# Substitutions in a minibinder against dihydroneopterin aldolase

A phenylalanine on a helix was the most distinctive residue of the site studied on dihydroneopterin aldolase from Betaproteobacteria. The site also included a loop in which valine, tyrosine and proline lay between acidic residues. All structures and binding outcomes described here were computed, and none came from an assay.

Target sequence: MDTAASRRLRANSKAGGSGRLENSRRIFLKNFDVSISMGVHDFEKQARQRVIVNVDLYIDPDGRIKHDSIRETVDYDFVRKTILEISDSGHFHLQETFCERILDACLAKSGVLAARVSSEKPDVYPDCESVGFEIFRTR

Starting binder, a helical design of 85 residues: QSNQEQINVLRERADLVMTAARRLTEPDRKREERIVRPFETTLLFMDSMLDHNPSLSPEERAELESLKRSAEESLERFKERIAAQ

Co-folded model of the target and the binder:
Amino acid sequence: MDTAASRRLRANSKAGGSGRLENSRRIFLKNFDVSISMGVHDFEKQARQRVIVNVDLYIDPDGRIKHDSIRETVDYDFVRKTILEISDSGHFHLQETFCERILDACLAKSGVLAARVSSEKPDVYPDCESVGFEIFRTR
Amino acid sequence: QSNQEQINVLRERADLVMTAARRLTEPDRKREERIVRPFETTLLFMDSMLDHNPSLSPEERAELESLKRSAEESLERFKERIAAQ
Repeated sequence: MDTAASRRLRANSKAGGSGRLENSRRIFLKNFDVSISMGVHDFEKQARQRVIVNVDLYIDPDGRIKHDSIRETVDYDFVRKTILEISDSGHFHLQETFCERILDACLAKSGVLAARVSSEKPDVYPDCESVGFEIFRTR
Repeated sequence: QSNQEQINVLRERADLVMTAARRLTEPDRKREERIVRPFETTLLFMDSMLDHNPSLSPEERAELESLKRSAEESLERFKERIAAQ
């Protein structure tokens, strides 16, 4: 039994969070190669290895609405620079920690509703494309 | 992690790439790259130990140098074979 009151309650519930994400825009950085000091083995601490990063940012649809202006939106230059700063900040034992740092920085930007971050090591094993970690989180 | 444990990890990775190289008998550019890159990365980490680990014993250093030489020879043979195809 679906009443007008029930429809209004569901609409209000969706508008509170999930409706904004459903209408969000995606800005992304795809297959970004970084050289990073990462891993649990001591030999990994003295040499950098190739890691591939993917980031998706889900942006509030109202954030830049009426202007064609970079100053009013999150852009991929921010994402790229953030990844480089974090990758140069020191040694990461786990891909999870590296991904969490990127994710936290992305979600701290105004207008970002959610983010997905992944990290892969493509050069470890010859019998798979990569080994990696991925996180998705909403604000 | 002891020096010997690290050498054992690098030996295992070297064995994997050398085995993959021997098993690839038909030309396949994507698989060739997937073999060469882990080969080179494993050699890079062997060099990292040789260059930056002052606690390697003479015996451990000799073992790692011998392993590196074997892997380099295998990679060179593989590269020559795929270039000839």

Binder helices 1 and 2 lay across both the phenylalanine, target F43, and the target loop from P122 to E129. Each mutant was built on the current lead, the best design up to that point.

## Q to F at position 1

At the binder's N terminus, Q1 formed a hydrogen bond with target H41. In the phenylalanine mutant, binding was predicted to be stronger than in the starting design, and it became the current lead. The ring rested against target V40 and H41, probably burying more nonpolar surface, while binder Q6 gained hydrogen bonds to target D42.

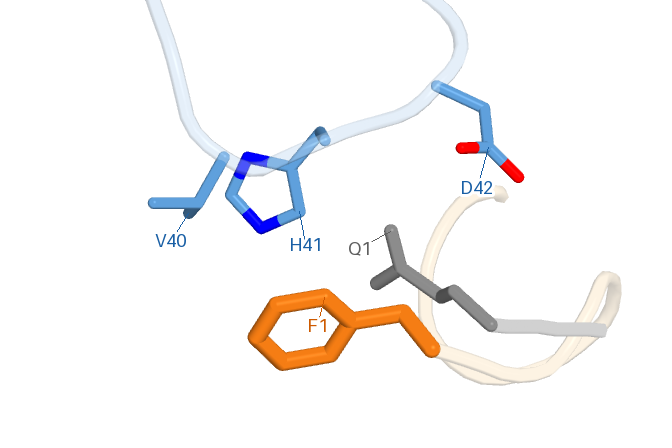
Q to F at position 1, with the old side chain in gray, the new one in orange and target V40, H41 and D42 in blue. Throughout, dashed lines are the polar contacts of just the one model drawn; some don't hold up in repeat predictions, and the text doesn't count them.

## I to L at position 35 and R to Y at position 37

In helix 2, binder I35 grazed target P126, and binder R37 touched target D123 and the similarly charged R50. The predicted effect of the pair was reduced target engagement, and it was dropped. Leucine still only grazed target P126, while tyrosine touched D123 alone. The like charges no longer met, so the contacts did not explain the loss.

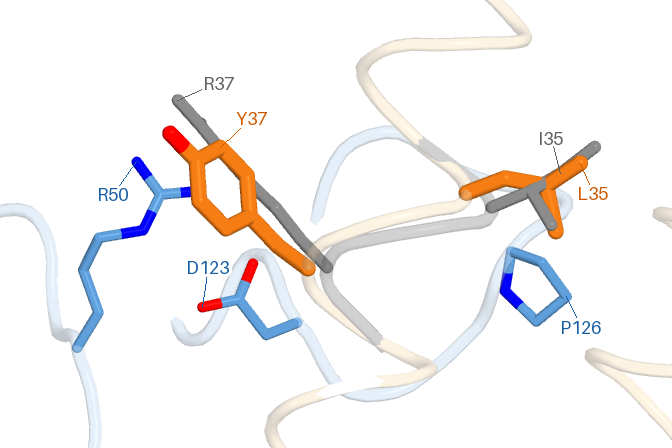
I to L at position 35 and R to Y at position 37, with target R50, D123 and P126.

## R to N at position 37

Binder R37, beside target R50 and D123, was next replaced alone. With asparagine there, the expected result was better binding, and the substitution was carried forward. The new residue touched only target D123. Relief of charge repulsion may have helped, although the preceding mutant shared that relief; there, the bulky tyrosine or the accompanying leucine may have outweighed it.

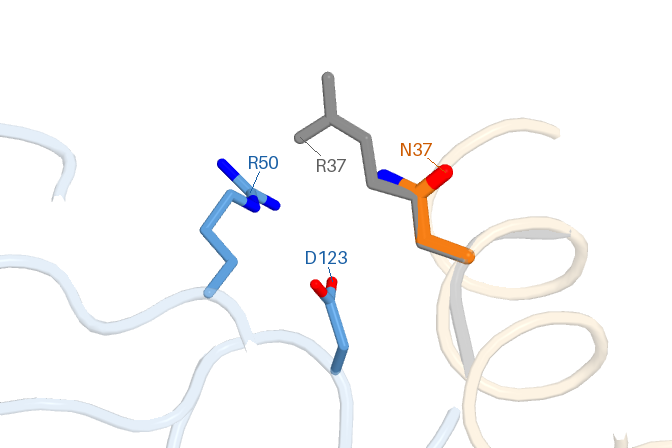
R to N at position 37, with target R50 and D123.

## L to I at position 16

Binder L16, in helix 1, lay against target Y125 and P126. In the isoleucine mutant, modelled binding was weaker than in the current lead, so leucine stayed. Both contacts persisted, suggesting a subtler cost, such as the poorer fit in a helix of a side chain branched next to the backbone.

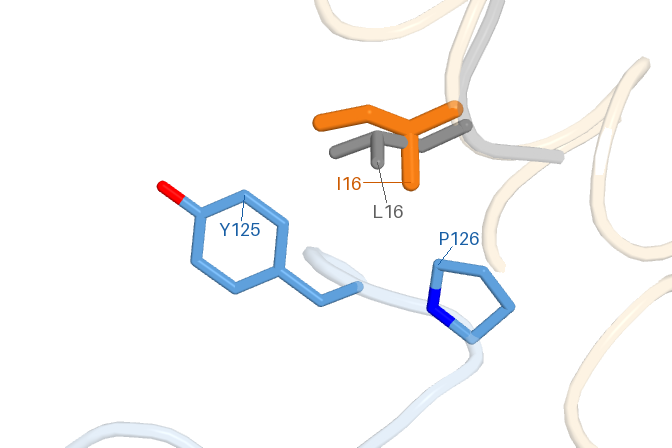
L to I at position 16, with target Y125 and P126.

## P to V at position 38 and N to Q at position 53

Binder P38, in helix 2, touched target D123 and Y125, whereas binder loop residue N53 had no lasting target contact. Computed engagement improved, and this mutant became the current lead. Valine spanned target D123 through P126, glutamine hydrogen-bonded to target D42, and binder R34 gained a hydrogen bond to the target backbone at P126. Removing a helical proline and lengthening the amide's reach were both plausible causes, and neither was tested alone.

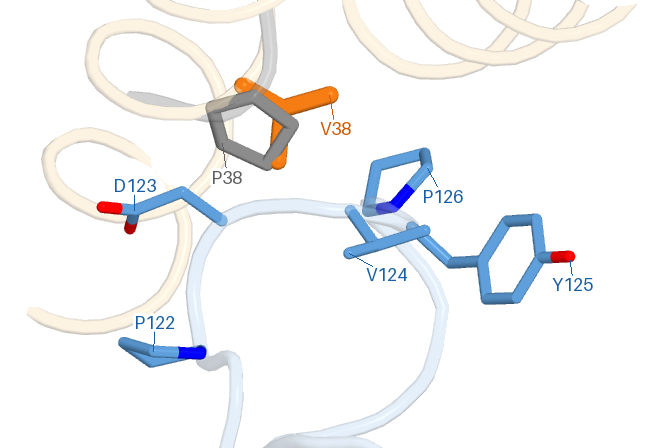
P to V at position 38, with target P122 through P126.

## Q to I at position 6 and S to G at position 48

Binder Q6, in helix 1, touched target H41, D42 and F43 and hydrogen-bonded to D42. Binder S48, in helix 2, bonded to the backbone of target F43. Taking on both substitutions brought a large predicted loss of binding, and neither was kept. Isoleucine touched target D42 and F43 without hydrogen bonds, glycine merely brushed target Q46, and binder Q53 lost its bond to target D42. Lost polar contacts and a helix loosened by glycine may both have contributed.

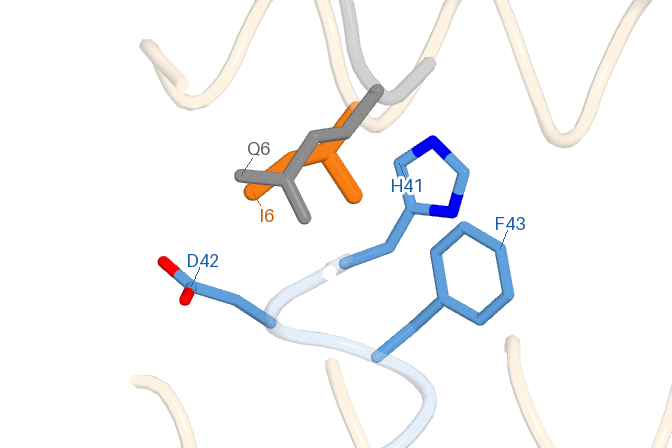
Q to I at position 6, with target H41, D42 and F43.

## M to Y at position 49

Binder M49, in helix 2, rested on target F43. The tyrosine mutant was predicted to bind about as strongly as the current lead, which was retained. Tyrosine reached target D42 as well as F43, but binder S48 lost its packing against F43, possibly offsetting the gain.

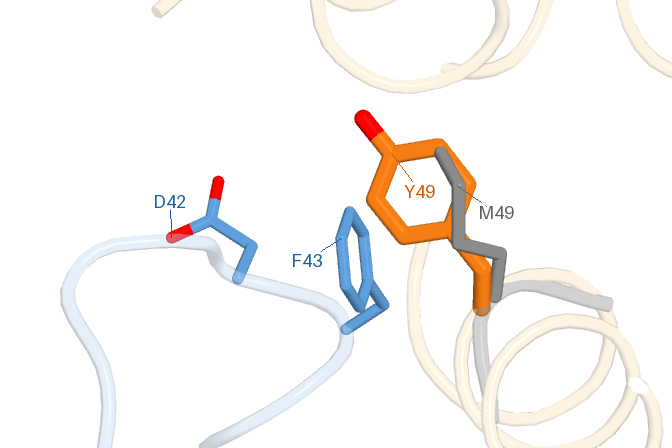
M to Y at position 49, with target D42 and F43.

## Q to E at position 85

The binder's C-terminal Q85 made no persistent contact with the target. Predicted engagement with glutamate was comparable to that of the current lead, which stood. The added charge found no partner either, presumably lying too far away to matter.

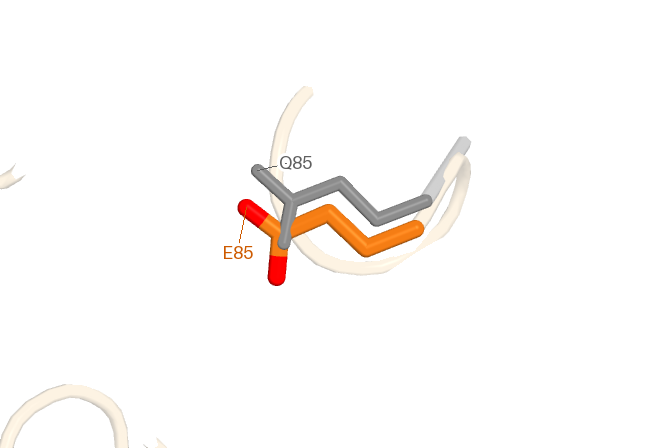
Q to E at position 85, with no target residue near enough to be drawn.

## Q to M at position 6 and L to M at position 16

Binder Q6 hydrogen-bonded to the side chain and backbone of target D42, and binder L16 touched target Y125 and P126. With two methionines, the expected result was a loss of binding, and the mutant was set aside. Both kept their predecessors' neighbors, but the hydrogen bonds from position 6 disappeared. This again suggested a role for the glutamine amide, although position 16 could have shared the cost.

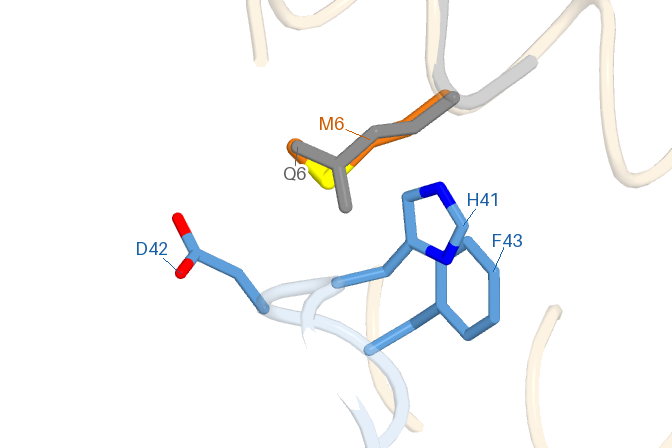
Q to M at position 6, with target H41, D42 and F43.

## L to V at position 67

Binder L67, in helix 3, had no regular contact with the target. The valine mutant bound about as well as the current lead in the models and was not adopted. Valine likewise stayed off the interface, which probably explained the tolerance.

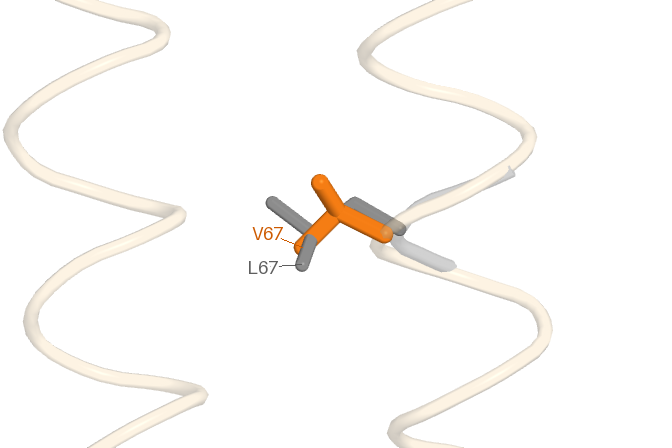
L to V at position 67, with no target residue near enough to be drawn.

## I to H at position 35

Binder I35 only skimmed target P126. Histidine had little effect on computed engagement, leaving the current lead in place. Its ring made fuller contact with target P126, but binder R34 lost contact with target E129, perhaps an even trade.

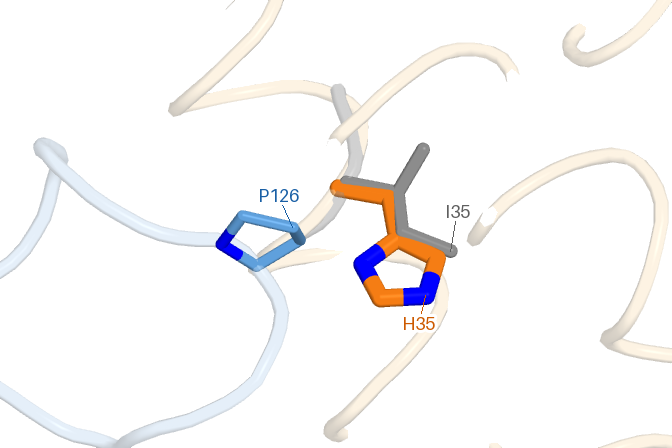
I to H at position 35, with target P126.

## V to S at position 38

Binder V38 covered target D123, V124, Y125 and P126. A change to serine was expected to weaken binding, so valine was kept. Serine touched only target P126, and binder R34 lost contact with target C128. The small polar side chain apparently could not cover this largely nonpolar stretch.

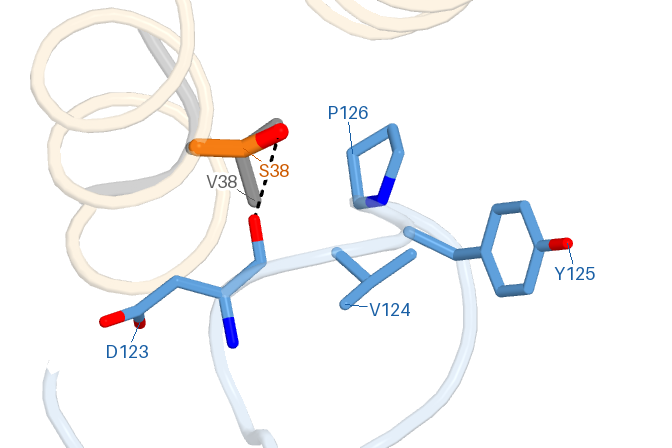
V to S at position 38, with target D123 through P126.

## F to V at position 1 and R to V at position 13

Binder F1 lay against target V40 and H41, and binder R13, in helix 1, against target V124. In the double valine mutant, predicted binding was far weaker than in the current lead, and it was discarded. Binder V1 had no stable contact, and V13 scarcely reached target V124. Valine was probably too short at both positions, though their shares of the loss were unresolved.

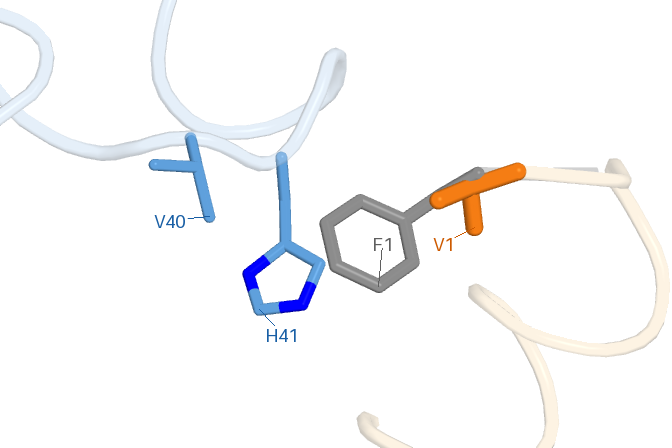
F to V at position 1, with target V40 and H41.

## L to V at position 16 and R to I at position 34

Binder L16 touched target Y125 and P126. Binder R34, in helix 2, ran along target P126, C128 and E129 and hydrogen-bonded to the P126 backbone. Modelled engagement was reduced, and the current lead stood. Valine lost target Y125, while isoleucine lost target C128 and the hydrogen bond. Binder R31 bonded to the same backbone instead, apparently without making up for the shorter side chains.

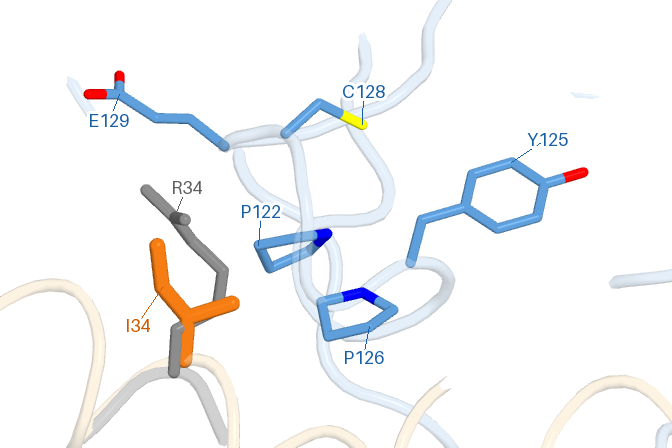
R to I at position 34, with target P122, Y125, P126, C128 and E129.

## R to V at position 34 and F to L at position 45

Binder R34 lay along the target loop, and binder F45, in helix 2, sat among target F43, E44, A47 and Q49. Adopting both substitutions was predicted to cost binding, so neither was kept. Valine retained only packing against target P126, and leucine no longer reached target A47. Either the missing hydrogen bond or the reduced coverage could have been responsible.

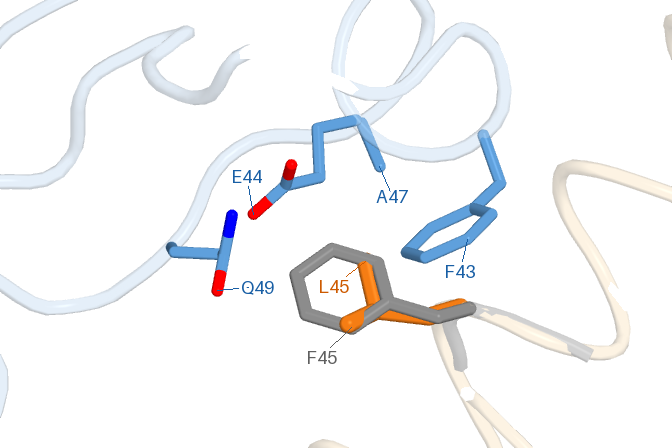
F to L at position 45, with target F43, E44, A47 and Q49.

## S to A at position 48 and M to Y at position 49

Binder S48 and M49 both touched target F43, with the serine hydrogen-bonded to its backbone. In this mutant, predicted binding was stronger than in the current lead, which it replaced. Alanine settled against target Q46, and tyrosine stayed on target F43. Binder H52 and Q53 gained hydrogen bonds to target Q46, and binder R13 gained one to the backbone of target D123. Because tyrosine alone had changed little, the gain probably depended on alanine, by itself or with tyrosine, perhaps through a steadier helix 2.

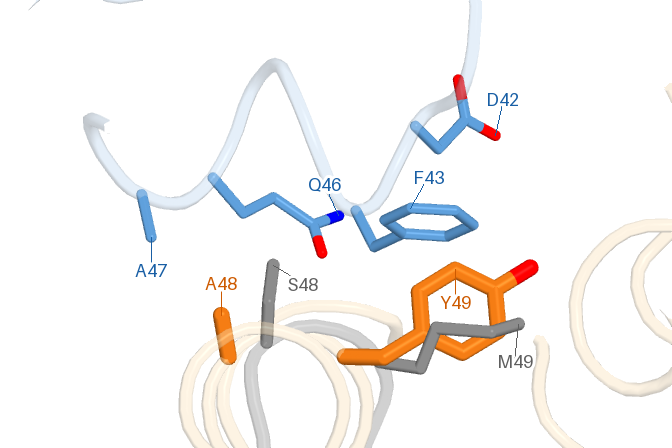
S to A at position 48 and M to Y at position 49, with target D42, F43, Q46 and A47.

## The final design and the target's preferences

This last mutant was the best overall, with a confidently modelled interface and far better predicted binding than the starting design. It carried the new binder residues F1, N37, V38, A48, Y49 and Q53.

Final sequence: FSNQEQINVLRERADLVMTAARRLTEPDRKREERIVNVFETTLLFMDAYLDHQPSLSPEERAELESLKRSAEESLERFKERIAAQ

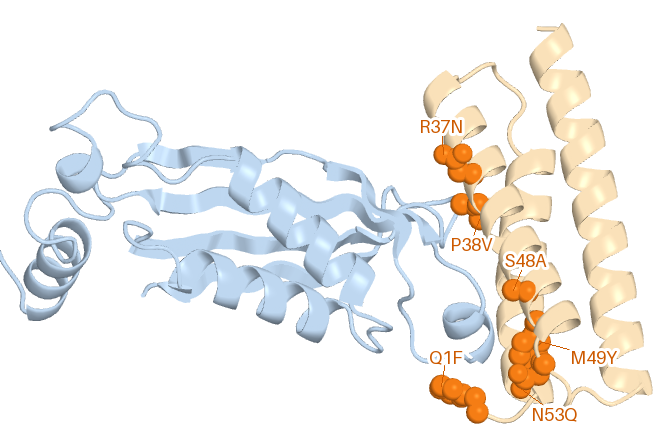
The final complex, with the target in pale blue, the binder in pale orange and side chains that differ from the start as orange spheres.

The predictions favored a binder that surrounded target F43 with nonpolar and aromatic side chains (V9, L10, F45 and Y49) and laid an aromatic ring from position 1 against target V40 and H41. Glutamines at binder positions 6 and 53 supplied hydrogen bonds to target D42, and alanine at 48, paired with Y49, suited the approach to target Q46. Along the target's P122 to E129 loop, the favored binder had leucine at 16, valine at 38 and long arginines at 13 and 34 that reached the backbone, with a small neutral amide at 37 near target R50.

The predictions argued against arginine at binder position 37, serine at 38 and branching next to the backbone at 16. Nonpolar residues at 6, glycine at 48 and smaller aliphatic side chains at 1, 13, 34 and 45 were also disfavored, although that evidence came only from paired substitutions.